The target is a bacterial YigZ family protein.

Target sequence: MEKEKYITVTKNTEIEIEKIKGSRFIGRLYGIKDRDEAESDLEKIRKMFHDATHNCFAYTAGLGENVYTRSSDDGEPSGTAGRPMLSVLEGSGLSNVLLVVTRYYGGTNLGPGGLIKAYTEAAKEVIEAAEKVTVEIRENVKFSYNYDQTSMVMNLLSKYEGEIISESYTDRPEAVVSINRGFTDNFIKEIIDRSSGTIEVKLC

Starting binder: NNLSREEKKEVIREFLDEEYDLEEVIQLARDLGFTDEEIIEIFMEVFKEYYPDLSEGDYEFVESIIREIVEEMQ

Co-folded model of the target and the binder:
Amino acid sequence: MEKEKYITVTKNTEIEIEKIKGSRFIGRLYGIKDRDEAESDLEKIRKMFHDATHNCFAYTAGLGENVYTRSSDDGEPSGTAGRPMLSVLEGSGLSNVLLVVTRYYGGTNLGPGGLIKAYTEAAKEVIEAAEKVTVEIRENVKFSYNYDQTSMVMNLLSKYEGEIISESYTDRPEAVVSINRGFTDNFIKEIIDRSSGTIEVKLC
Amino acid sequence: NNLSREEKKEVIREFLDEEYDLEEVIQLARDLGFTDEEIIEIFMEVFKEYYPDLSEGDYEFVESIIREIVEEMQ
Repeated sequence: MEKEKYITVTKNTEIEIEKIKGSRFIGRLYGIKDRDEAESDLEKIRKMFHDATHNCFAYTAGLGENVYTRSSDDGEPSGTAGRPMLSVLEGSGLSNVLLVVTRYYGGTNLGPGGLIKAYTEAAKEVIEAAEKVTVEIRENVKFSYNYDQTSMVMNLLSKYEGEIISESYTDRPEAVVSINRGFTDNFIKEIIDRSSGTIEVKLC
Repeated sequence: NNLSREEKKEVIREFLDEEYDLEEVIQLARDLGFTDEEIIEIFMEVFKEYYPDLSEGDYEFVESIIREIVEEMQ
């Protein structure tokens, strides 16, 4: 039984790499919570840096089987910016991040290989500079119990590091509890077993 | 239509001097009789001529991007 977690960023990071044949490349990394936030942030970035030649991007949103990725060359030759950036991002171990590399054209073409190199360098440097944070993956469970089961329930919550989110007190106590996703199945099995099946647990 | 290795390099070099879409370059090379492995090898050969001071890891990364695109264009 092992905690489930992912690594992301909570502070925005910006790095300008050394000019390449006169062109400027500025890497920017943002934390996002989902695809909608990534797309909203991209709209703001396009407006803020409308004077740039290109605002290329890649992002990954979500976890596990539900991960969504998107990338764009934003007018660079196809395959030269967004794909390398997404590849760097996918290899970074980060989840829930938006990566943008802005180019101001410097008058000299780099060619497709030079572009791949430049966008890769900018992506790697901004990722390396960013402060990483670890976030637990938690889920909520809901159950009712008898007042005489309170001590057993509280002991199991302590054992599984469950955090009570809400409680209601009608004729039976009812709780919604946040538990690390890696612990949920074991918590459910044990609370059912120790209650002799009198407690039913629902994922919220 | 058997282009020499050096003639194939010159074709790739011409495209690497301009900012063409990679799929267009790969497709034109296929139309001229390059094998997919020739496209990848020659692209990397020319790339190393243009950027001779990169690490082996950097070359492997660039190669992986080109290979991925070539393989997706099946």

All structures and outcomes here are computed, with binding judged from predicted interfaces rather than measured.

## D21T and I69E

The starting binder is the first reference. Its loop residue D21 lies against target P77 and S78, hydrogen-bonding to the S78 backbone, while I69 in helix 4 touches target R83. What follows from D21T with I69E?

The predicted effect is strongly negative. The model cannot place this mutant reliably, so neither substitution can be singled out.

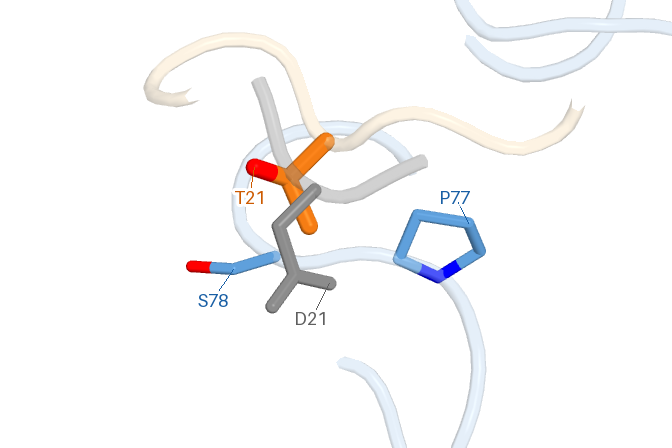
D21T beside target P77 and S78, with the old side chain gray, the new orange and target residues blue. Each close-up shows one of several predicted models, with close polar atoms joined by dashes; the discussion ignores those that don't recur across predictions.

## E68R and E72V

Binder E68 and E72, in helix 4, both form salt bridges with target R83. How does E68R with E72V fare?

This mutant is far less likely to bind, by the model, and its position is uncertain. Removing both acids and adding a positive charge probably makes the helix a poor neighbor for arginine.

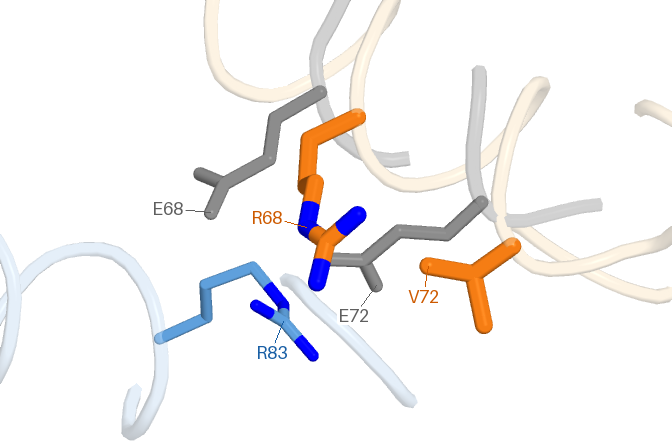
E68R and E72V with target R83.

## E72R

What if E72R alone replaces one of the binder's partners for target R83?

It is predicted to be harmful. R72 makes no lasting contact, and binder I69 also loses R83. Repulsion between the arginines is a likely cause.

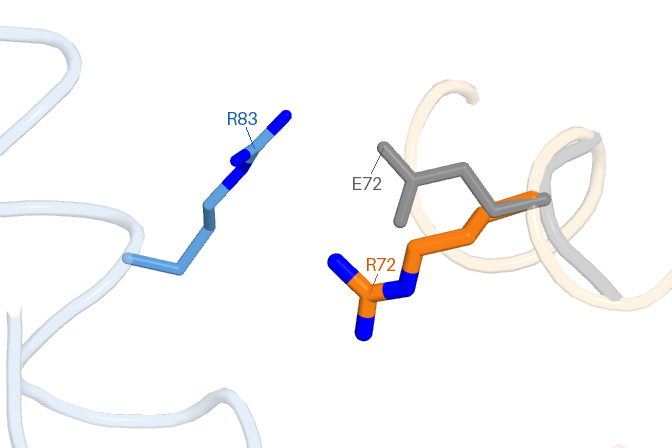
E72R with target R83.

## L22E and D58L

Binder L22, in helix 2, shares a backbone hydrogen bond with target S78 and touches G79, T80 and P112. D58, in helix 4, grazes target K124. What do L22E and D58L do?

Their predicted effect is strongly negative, and no reliable placement emerges. Burying a charge at 22 may be costly, though D58L could contribute.

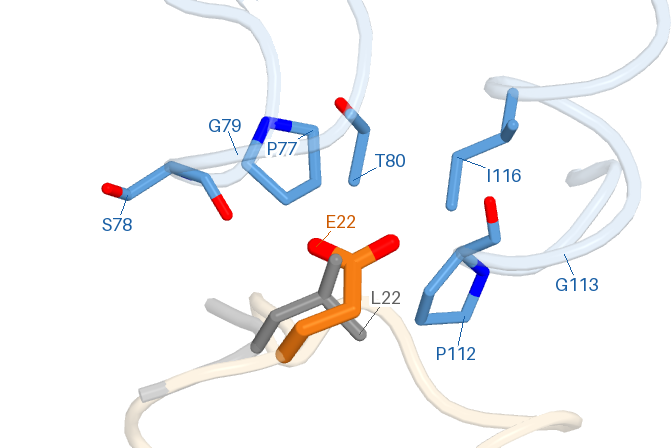
L22E, laid onto the reference's pose, near target S78, G79, T80 and P112.

## F61A and I65P

In binder helix 4, F61 covers target P84, S87, V88 and T120, and I65 meets R83 and P84. How does F61A with I65P compare?

The pair is predicted to be harmful, and the docking is uncertain. Alanine gives up a broad nonpolar surface and proline can distort a helix, so either might be responsible.

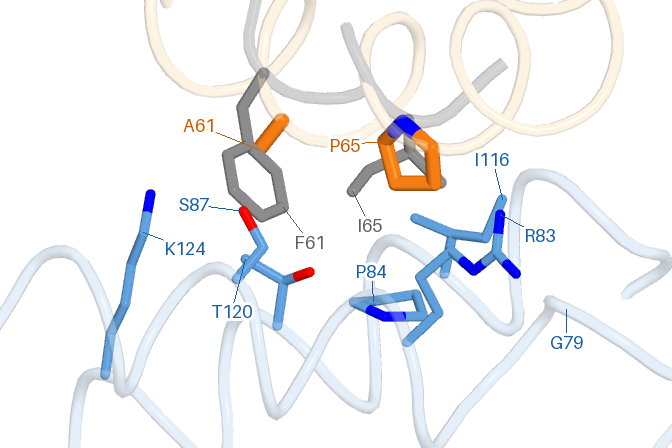
F61A and I65P near target R83, P84, S87 and T120.

## E18V and I66V

Binder loop residue E18 brushes target N109, G111 and P112, while I66 in helix 4 just reaches target I116. Do E18V and I66V matter?

They are predicted to be harmless and are not kept. V18 still brushes G111 and P112, V66 loses contact, and binder I65 picks up I116. Both old side chains seem peripheral.

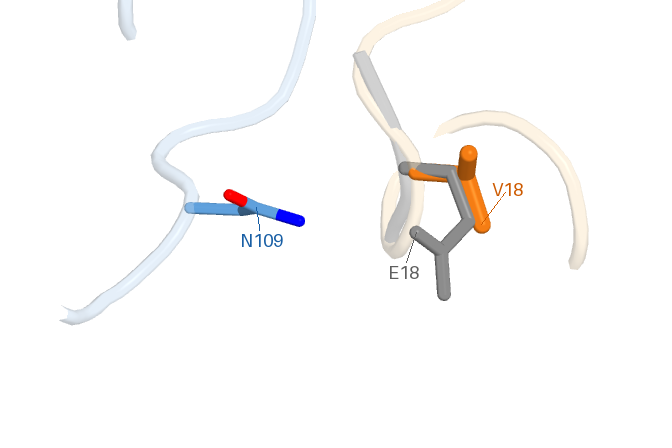
E18V with target N109.

## Y20G

Binder loop residue Y20 only skims target P77 and P112. What happens with Y20G?

The mutant is less likely to bind, by the model, and has no dependable placement. Such faint contacts hardly explain this. Glycine may instead loosen the loop carrying binder E19 and D21.

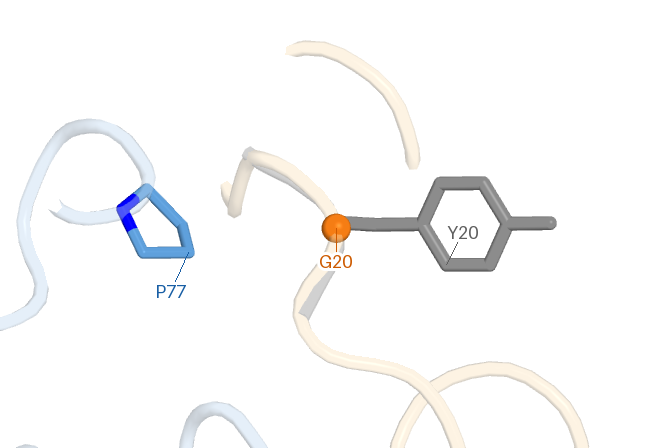
Y20G with target P77.

## Y20T and L54E

Binder L54, in another loop, rests against target K117. What comes of combining L54E with Y20T, at the position skimming target P77 and P112?

The predicted effect is positive, and this mutant becomes the reference. T20 keeps the light contacts, while E54 stays against K117 and adds a salt bridge. That charge pairing is a plausible reason, although neither substitution is tested alone.

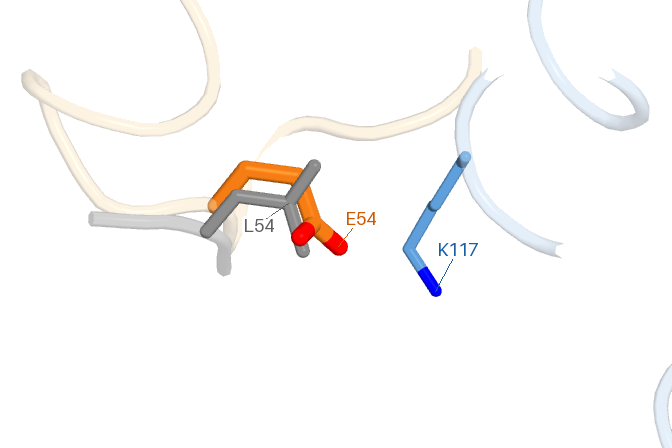
L54E with target K117.

## E19D and D21L

Binder loop residue E19 forms a salt bridge with target R103, hydrogen-bonds to the L110 backbone and touches P77, N109 and L115, close to the like-charged E76. Binder D21 holds target P77 and S78. How do E19D and D21L fare?

Together they are predicted to be harmful. D19 retains only N109, L21 disengages, and binder L22 loses its hold on target S78, G79 and T80. Leucine cannot supply aspartate's side-chain hydrogen bond, which may help unseat the loop.

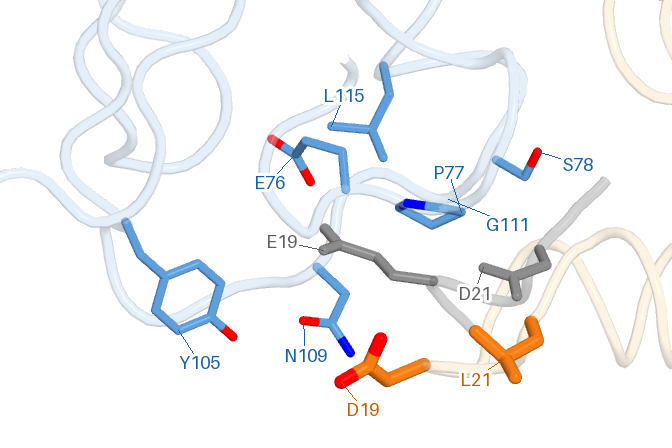
E19D and D21L near target P77, S78, N109 and L115.

## F15K and E68P

Binder F15, in helix 1, grazes target P112, and E68 pairs with target R83. What is the effect of F15K with E68P?

The model finds little change, and the reference stays. K15 has no stable contact and P68 only brushes R83, while binder I65 and I66 gain target I116. The E68 salt bridge appears dispensable with E72 still present.

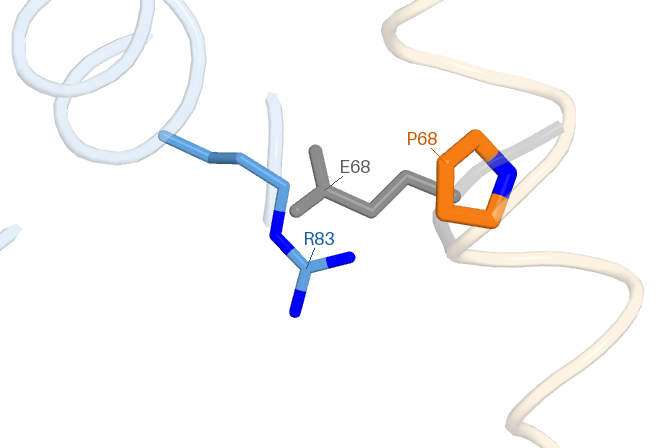
E68P with target R83.

## L22V

Binder L22 touches target G79, T80 and P112 and bonds backbone to backbone with S78. What does L22V do?

It is predicted to be helpful and joins the reference. V22 keeps the hydrogen bond and G79 but gives up T80 and P112. Binder F43 now reaches target P112, binder Y51 reaches target K21, and binder V62 reaches target I116. The smaller side chain may let the surfaces settle closer.

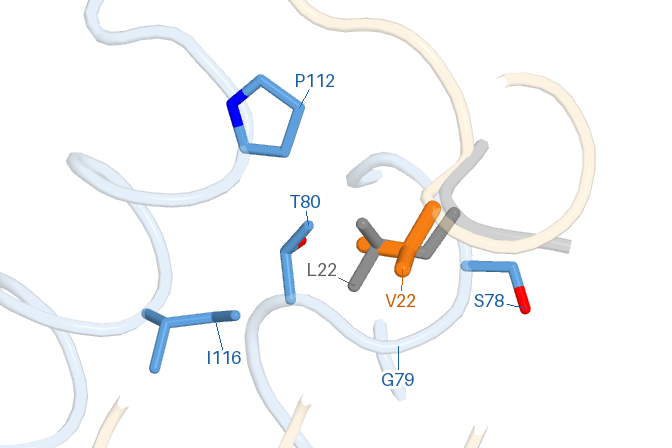
L22V near target S78, G79, T80 and P112.

## Y51F and E54Q

Binder loop residue Y51 touches target K21, G114 and K117 and hydrogen-bonds to the L110 backbone. Binder E54 pairs with K117. How does Y51F with E54Q compare?

This mutant is less likely to bind, by the model. F51 keeps its packing and adds target I20 but lacks the bonding hydroxyl. Q54 trades the salt bridge for a hydrogen bond. Either polar loss could explain the decline.

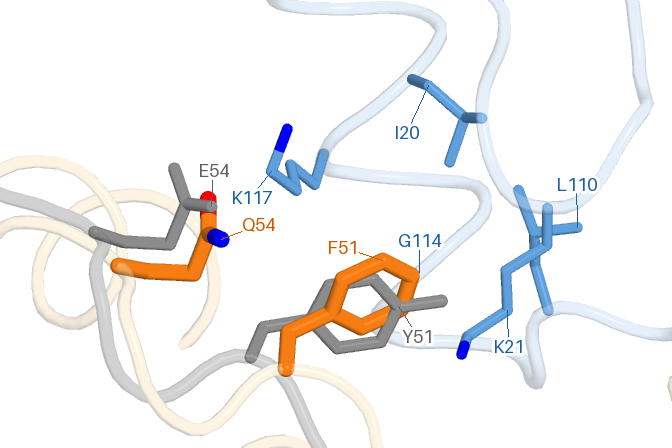
Y51F and E54Q near target I20, K21, L110 and K117.

## E19D and E72D

Binder E19 engages target R103 and the loop around N109, while E72 pairs with target R83. What if E19D and E72D shorten both acids?

The predicted effect is negative. D72 keeps its salt bridge. D19 loses R103, touches N109 and bonds to the G111 backbone instead of L110. The lost R103 pairing may matter, but the two substitutions are not separated here.

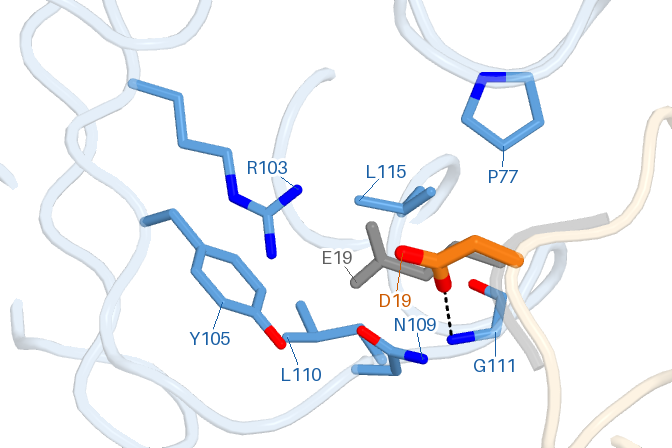
E19D near target R103, N109, L110 and G111.

## L16M and Y50N

Binder L16, in helix 1, lies against target P112, whereas Y50 in helix 3 has no consistent target contact. What do L16M and Y50N bring?

The mutant is more likely to bind, by the model, and becomes the reference. M16 still meets P112 and N50 remains out of contact, so the contacts do not explain the gain.

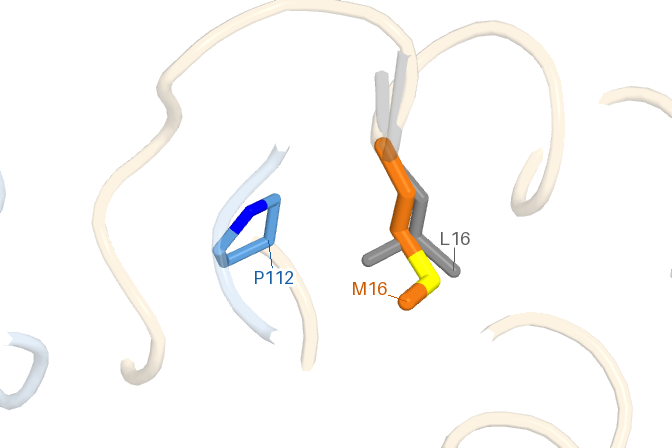
L16M with target P112.

## M16W

Binder M16 now rests on target P112. How does M16W fare?

It is predicted to be very harmful. W16 spreads across target G111, P112 and G113, while binder E18 loses a hydrogen bond to target N109. The bulky ring probably crowds this loop, despite touching more of it.

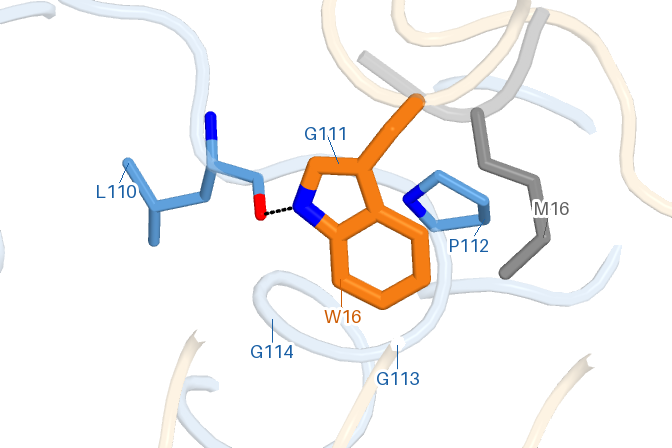
M16W near target G111, P112 and G113.

## E19D

Binder E19 still holds target R103, N109, L110 and L115. What does E19D do alone?

It is predicted to be harmless but is not adopted. D19 preserves those contacts and adds a hydrogen bond to the target G111 backbone. Aspartate can apparently reach R103 in this setting, so its earlier losses may reflect the accompanying substitutions or the older references.

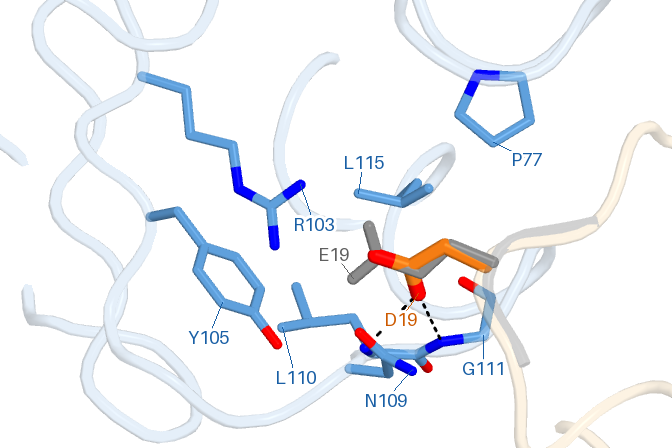
E19D near target R103, L110, G111 and L115.

## T20N and F47N

Binder T20 skims target P77, T80 and P112, while F47 in helix 3 lies against target G113 and K117. What follows from T20N with F47N?

The predicted effect is neutral, and the reference stands. N20 keeps the same light contacts, N47 only grazes target G113 and G114, and binder E23 gains a hydrogen bond to target S78. The ring at 47 seems nonessential here.

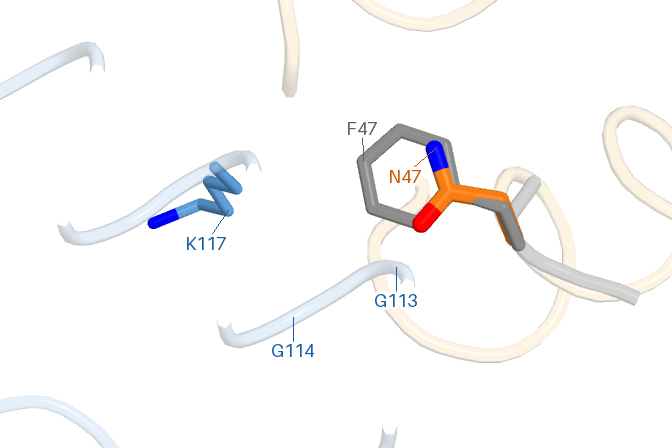
F47N near target G113, G114 and K117.

## E19Y and F47G

Binder E19 pairs with target R103, and F47 meets target G113 and K117. How do E19Y and F47G fare?

This mutant is much less likely to bind, by the model. Y19 holds only target N109, G47 loses contact, and binder E18 takes over R103. The loop seems to shift without its acid at 19, and glycine may also weaken helix 3.

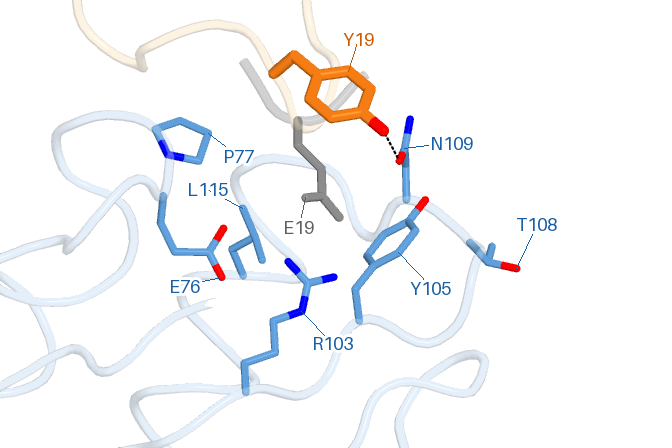
E19Y near target R103, N109 and L115.

## What the predictions favor

The best design carries L16M, Y20T, L22V, Y50N and L54E. By the model, it is far more likely to bind than the starting binder, and its interface is confidently predicted.

Final binder: NNLSREEKKEVIREFMDEETDVEEVIQLARDLGFTDEEIIEIFMEVFKENYPDESEGDYEFVESIIREIVEEMQ

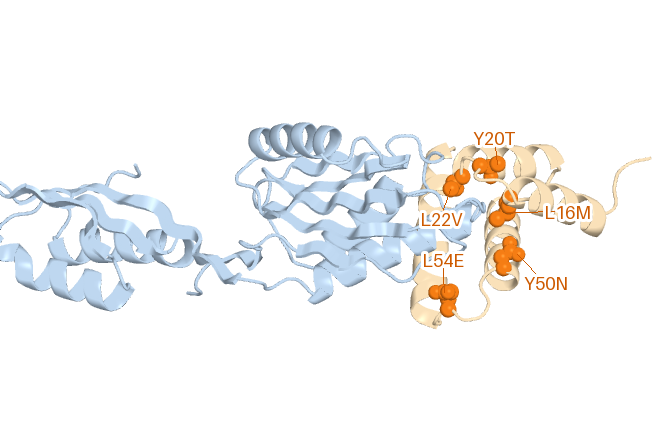
The final complex, with the target pale blue, the binder pale orange and side chains that differ from the start as orange spheres.

The predictions favor acids facing the target's positive charges: binder 19 at R103, 54 at K117 and 72 at R83. The acid at 68 appears more expendable. Binder D21 and the backbone of 22 hold target S78, while the Y51 hydroxyl reaches the target L110 backbone.

Nonpolar contact comes from a moderately sized residue at binder 16 against target P112, and a compact valine at 22 against G79. Binder F61 and I65 cover the target helix around P84, though they are only tested together.

The predictions argue against tryptophan at 16, glycine at 20 and arginine at 72. More tentatively, because the evidence comes from paired substitutions, they also disfavor a charge at 22 and the loss of the acids at 19 and 21.